Interviewer: The target is a DUF6883 domain-containing protein from Pseudomonadota: MMPLQAVGMGHRPSAIYLPECDRLHIERAKIVDYLLSDGNGRGKAGFFRRLGFHSDRWEELADALRHQASSNPVCSQFDSPYGTRYVVEGSLLSPDGRWPPARIATVWLLESATSQRPRLITAFPA

The starting binder is a nanobody: QLQLVESGGGLVQAGGSMRLSCAASGTIIDYLMGWHRQAPGKQRELVAKILGTYTTYDDSVKGRFTISRDNTKNTVYLQMNSLKVEDTAVYYCAAEDEDPGGPDYWGQGTQVTVSS

A model of the two together, with the target as the first chain:
Amino acid sequence: MMPLQAVGMGHRPSAIYLPECDRLHIERAKIVDYLLSDGNGRGKAGFFRRLGFHSDRWEELADALRHQASSNPVCSQFDSPYGTRYVVEGSLLSPDGRWPPARIATVWLLESATSQRPRLITAFPA
Amino acid sequence: QLQLVESGGGLVQAGGSMRLSCAASGTIIDYLMGWHRQAPGKQRELVAKILGTYTTYDDSVKGRFTISRDNTKNTVYLQMNSLKVEDTAVYYCAAEDEDPGGPDYWGQGTQVTVSS
């Protein structure tokens, strides 16, 4: 039986979702200094900027990433020395309004000792 | 400071297969590992990524390429099947550090040339 909270998010009863997915933690530095930083050399910043995201409105990308991660099931999880890692694949709603939406993977860490909120590690085109 | 060295590239006929290897100087279990490629006159593009058991592929290689890893050898592989001339590129291994602002690591690249 699916929890009432999960029904409000459109969750499927047979799927596993991130724990505490309504309280996902995203550091500003992860958005501004990593995902939207030209210095990483991989075109991540170019990818997100082509979708209409911009560092002076970093909260738009953070919110889109939270929505992506809370609306889709976990597709992979594994334990590490620092805690449990979760991968969520799904559509990223973006300011450019593209259809279909770009698909991405987001990676989250739930630290075993210090936090009940998954924290964003990275995101990339899927 | 992680060092990555690619190997296994070379010349292959279209329809053929090739396996690339990326040897890391240290433990890779917590890194998001990936293969990228850069064809002449084009920007570097993602080919495949692996983290734990999760894998993802660019649409142009799905069903033909398989990324895998051997954590005991600190090595990542790219098995490339049904190769096309369009797959001709320099292939780079990359590792993403999980720390915010931490550096990404790249290998020097290995050339793959697919002849018709």

Where do they meet?

Designer: The binder covers a hydrophobic patch around target V107 and F124, with the target's basic R42, K44 and R85 nearby. Numbering is sequential along each chain, not an antibody scheme. Every structure and binding outcome here is computed rather than measured.

Interviewer: Is G101Y, in CDR3, beneficial, detrimental or neutral?

Designer: Neutral, by prediction. Glycine only grazes target D33, while tyrosine hydrogen-bonds to it and rests against target A29. The added contacts bring no clear gain, so the start remains the working design.

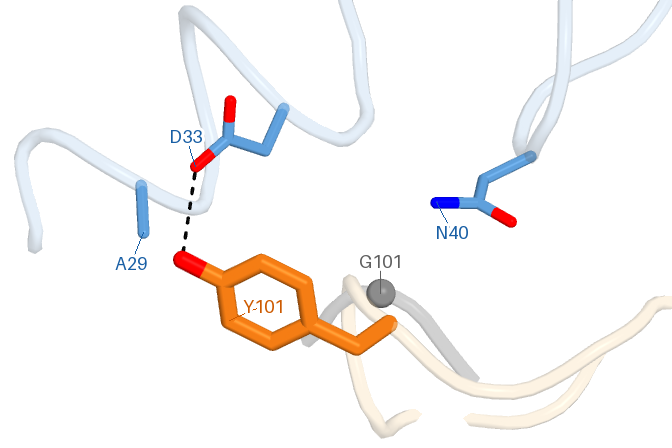
G101Y near target A29, D33 and N40, with the old residue gray, the new orange and the target blue. These views use one predicted model apiece and draw its polar contacts as dashes; the discussion ignores those that don't recur across predictions.

Interviewer: Does E96Q, also in CDR3, make a better binder?

Designer: No, a worse one is predicted. Glutamate forms salt bridges with target R42 and K44 and hydrogen bonds with target Y34 and T122. Glutamine only hydrogen-bonds to Y34 and K44. As their sizes are similar, charge probably matters.

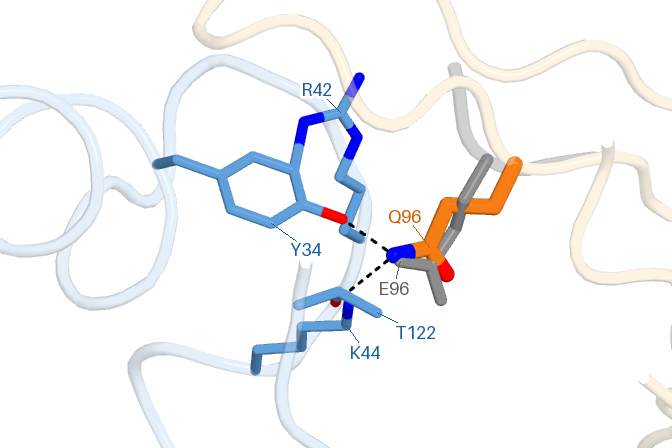
E96Q near target Y34, R42, K44 and T122.

Interviewer: How would you classify T53P, in CDR2?

Designer: As strongly affinity-reducing, in the prediction. Threonine hydrogen-bonds to target S76. Proline lacks its hydrogen-bond donors and may distort the loop, but the mutant cannot be placed reliably, so its contacts are unknown.

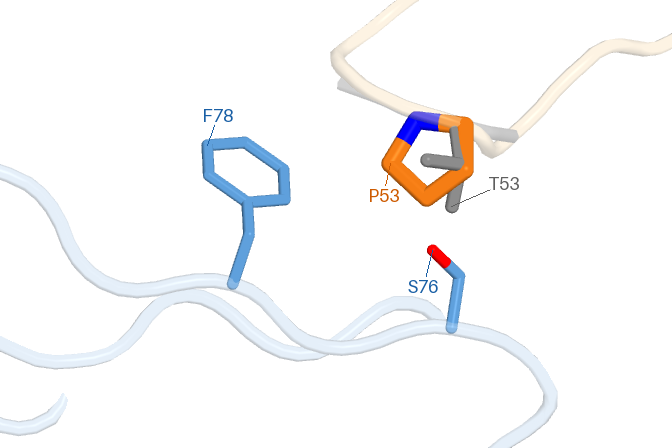
T53P laid onto the earlier pose, near target S76 and F78.

Interviewer: If I introduce E98D in CDR3, does binding go down?

Designer: No, predicted binding goes up, and this becomes the working design. Aspartate loses a backbone hydrogen bond to target K30 but keeps the salt bridge to target R85 and the packing against target I121. Binder D30 also gains a hydrogen bond to target S80. The shorter acid may simply fit better.

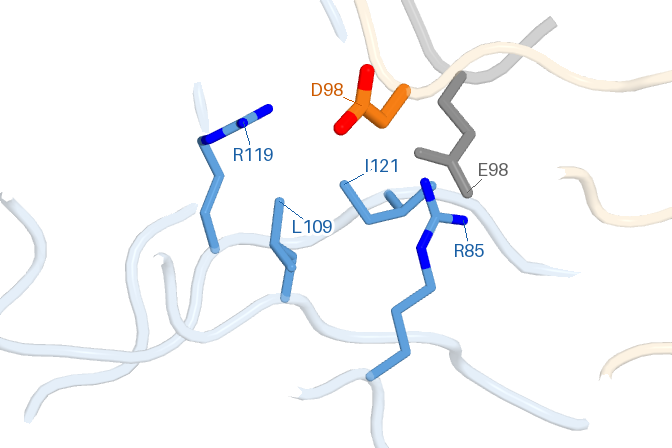
E98D near target R85, L109, R119 and I121.

Interviewer: Would the G102P mutant bind more weakly or more strongly?

Designer: Probably neither, as the predictions are roughly equal. Proline turns CDR3's glancing touch on target Y34 into packing, without evident benefit. Glycine stays.

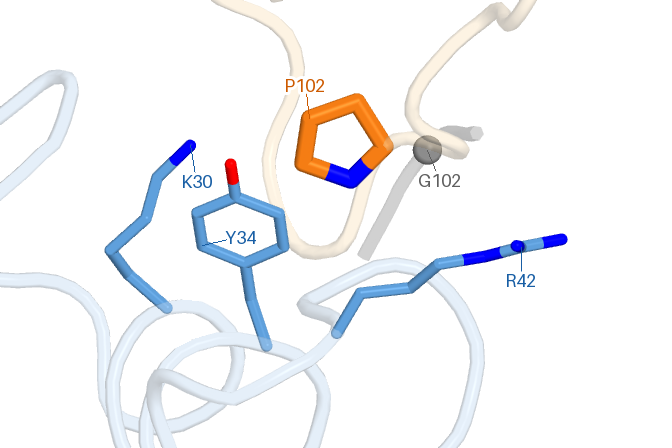
G102P near target K30, Y34 and R42.

Interviewer: Which label fits K49Y, in CDR2?

Designer: Neutral, as modelled. Both side chains lie against target F124, and tyrosine adds a hydrogen bond to target K44. The shared packing may be what counts, and lysine stays.

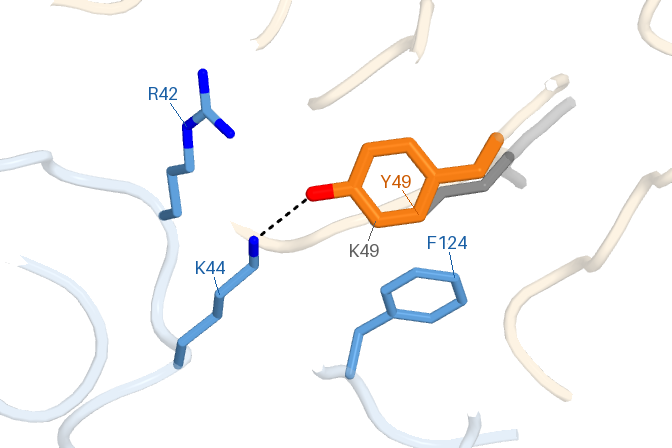
K49Y near target R42, K44 and F124.

Interviewer: Does L32Y, in CDR1, improve the binder?

Designer: No, it is predicted to be much worse. Leucine sits against target F124, whereas tyrosine meets target V107, I121 and T122 instead. The larger, more polar ring seems a poor substitute, despite touching more residues.

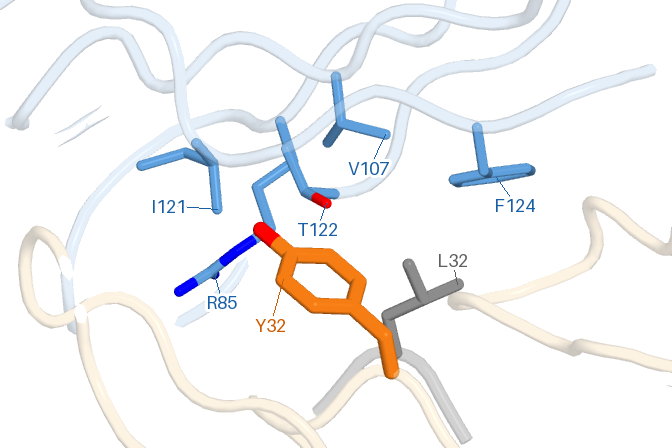
L32Y near target V107, I121, T122 and F124.

Interviewer: How does D99S, in CDR3, classify?

Designer: As affinity-enhancing, by prediction, so it joins the working design. Aspartate only brushes target K30, while serine makes a backbone hydrogen bond with it. A small, uncharged residue may let the loop settle closer.

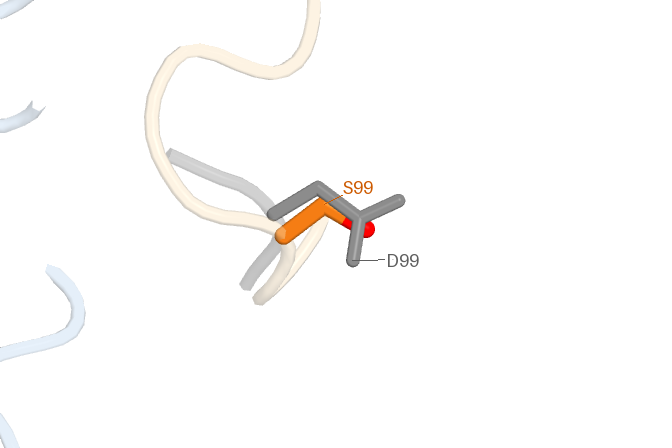
D99S, with no target residue close enough to draw.

Interviewer: If I introduce L32S, does binding fall?

Designer: Yes, predicted binding drops. Serine gives up target F124 and finds no lasting partner, and new packing by binder L51 and T56 does not compensate. Taken with the tyrosine mutant, this suggests the position suits a medium-sized hydrophobic residue.

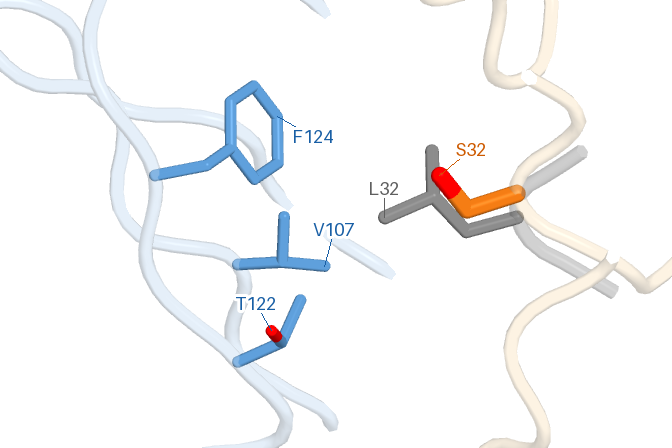
L32S near target V107, T122 and F124.

Interviewer: Would E96F be weaker or stronger than the working design?

Designer: Much weaker, the prediction says. Phenylalanine leans on target R42, losing the hydrogen bonds to target Y34 and T122 and the salt bridge to target K44. The binder also shifts its pose, suggesting that glutamate helps anchor it.

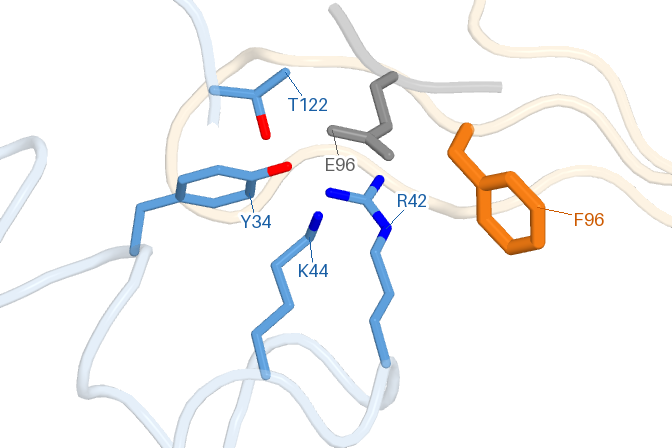
E96F near target Y34, R42, K44 and T122.

Interviewer: And your label for E96L?

Designer: Severely detrimental, as computed. Leucine loses those same polar bonds and holds no stable contact with the target. A hydrocarbon side chain apparently offers little to this cluster of hydroxyls and positive charge.

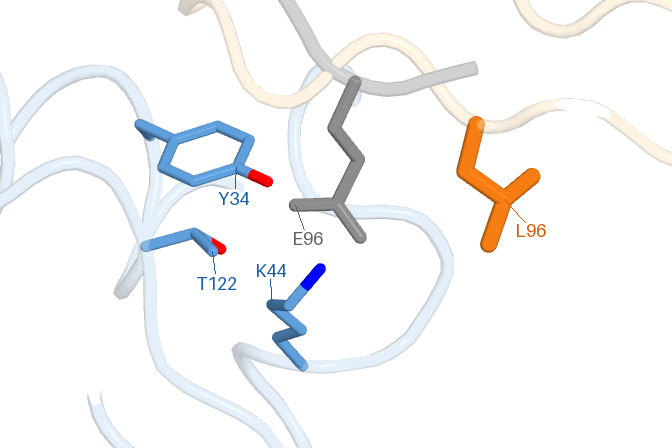
E96L near target Y34, K44 and T122.

Interviewer: Does P103Y, in CDR3, make a better binder?

Designer: Yes, by prediction, and it is carried forward. Proline has no consistent target contact, and tyrosine only skims target Y34 and N40, while binder D98 gains packing against target L109. These contacts do not clearly explain the gain.

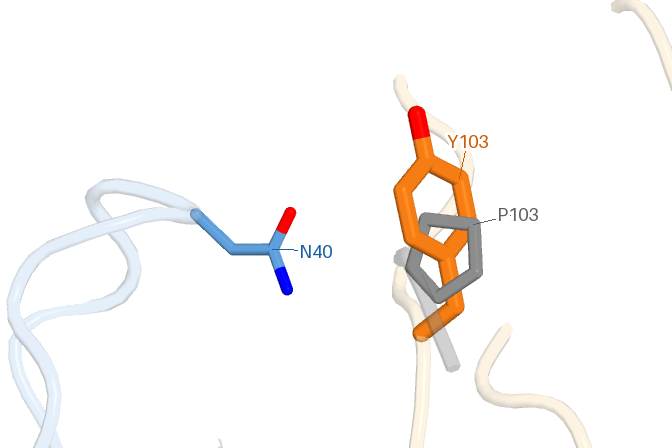
P103Y near target N40.

Interviewer: How would you classify its neighbor, D104E?

Designer: As affinity-enhancing, in the model, so the working design takes it too. Aspartate packs against and hydrogen-bonds to target Y34. Glutamate keeps the packing and trades that bond for a salt bridge to target K44 and a backbone hydrogen bond to target N40. Its extra length probably brings the charge within reach.

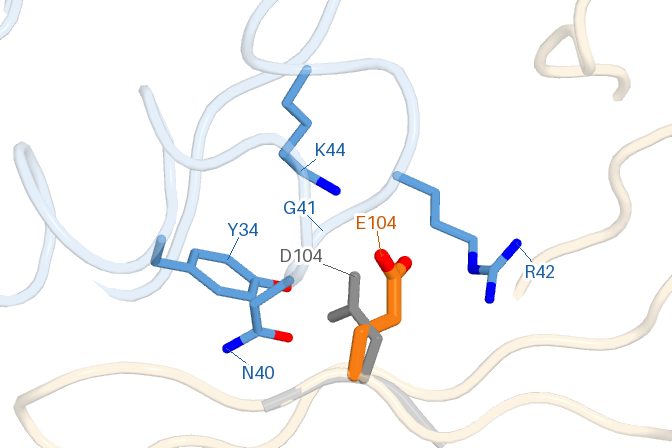
D104E near target Y34, N40, R42 and K44.

Interviewer: If I introduce E96F on this background, does binding go down?

Designer: Yes, predicted binding drops sharply. The ring now lies against target Y34, I121 and T122, but glutamate's hydrogen bonds and salt bridge are gone. Having binder E104 apparently does not make E96 dispensable.

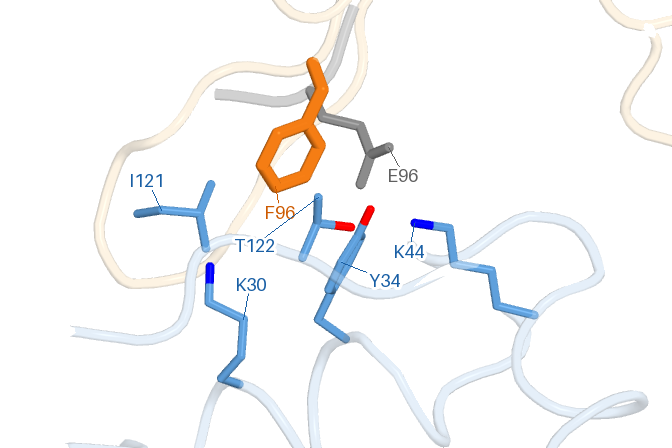
E96F near target Y34, K44, I121 and T122.

Interviewer: Would D30Q, in CDR1, weaken or strengthen binding?

Designer: It is expected to leave it about equal. Glutamine keeps the packing against target Y82 and the backbone hydrogen bond to target R85, but loses the R85 salt bridge and the hydrogen bond to target S80. Those two seem dispensable here, though aspartate stays.

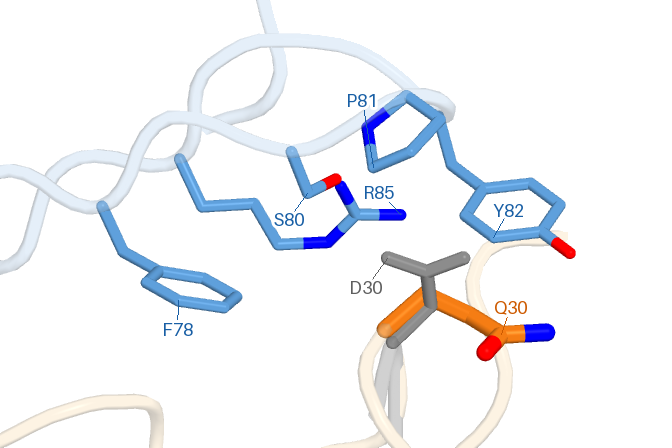
D30Q near target S80, Y82 and R85.

Interviewer: Is D98L beneficial, detrimental or neutral?

Designer: Highly detrimental, by prediction. Leucine touches target I121 and T122 but loses the salt bridge to target R85 and a backbone hydrogen bond to target R119. Binder I29 and D30 lose contacts too. Both acids pair with R85 from here, so the charge is likely important.

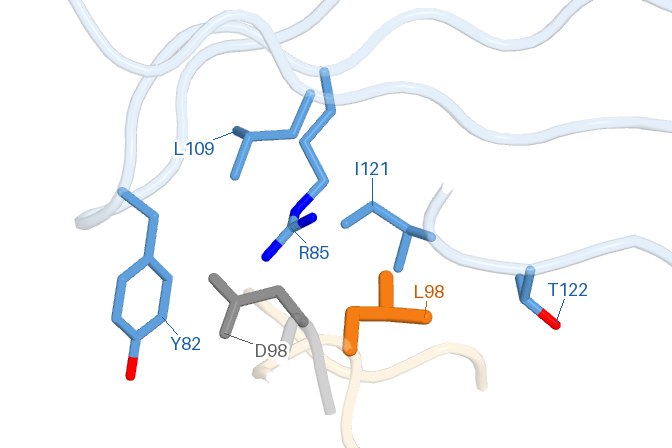
D98L near target R85, L109, I121 and T122.

Interviewer: Does G101V make a better binder?

Designer: No, it is predicted to be no different. Glycine lightly touches target A29, K30 and Y34, while valine packs against A29 and makes a backbone hydrogen bond to K30. As with tyrosine, added contact brings no clear benefit, so glycine stays.

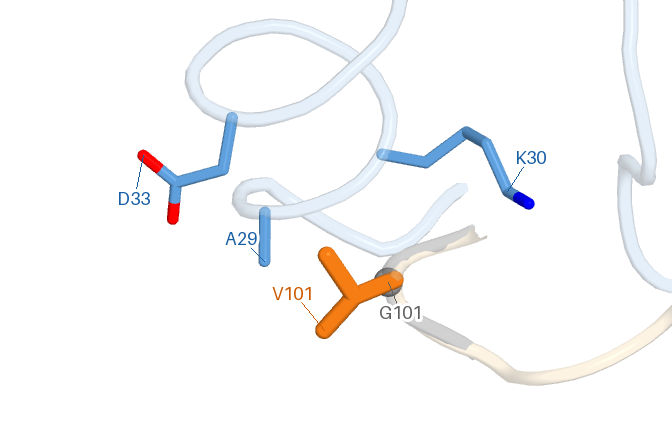
G101V near target A29, K30 and D33.

Interviewer: Which design comes out best?

Designer: The one carrying E98D, D99S, P103Y and D104E, with a confidently modelled interface and far better predicted binding than the start: QLQLVESGGGLVQAGGSMRLSCAASGTIIDYLMGWHRQAPGKQRELVAKILGTYTTYDDSVKGRFTISRDNTKNTVYLQMNSLKVEDTAVYYCAAEDDSPGGYEYWGQGTQVTVSS

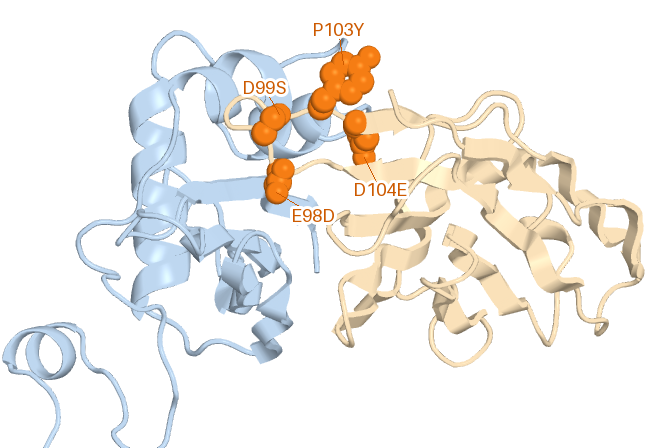
The final complex, with the target pale blue, the binder pale orange and the changed side chains as orange spheres.

Interviewer: So what does this target want from a binder?

Designer: The predictions favor CDR3 acids of suitable length: glutamate at binder 96 for target Y34, K44 and T122, aspartate at 98 for target R85, and glutamate at 104 for target K44. They also favor leucine at binder 32 against target F124, serine at 99 and, for less clear reasons, tyrosine at 103.

They argue against uncharged residues at binder 96, leucine at 98, proline at 53, and either a bulky ring or a small polar side chain at 32. Extra contacts at binder 49, 101 and 102 bring no predicted gain.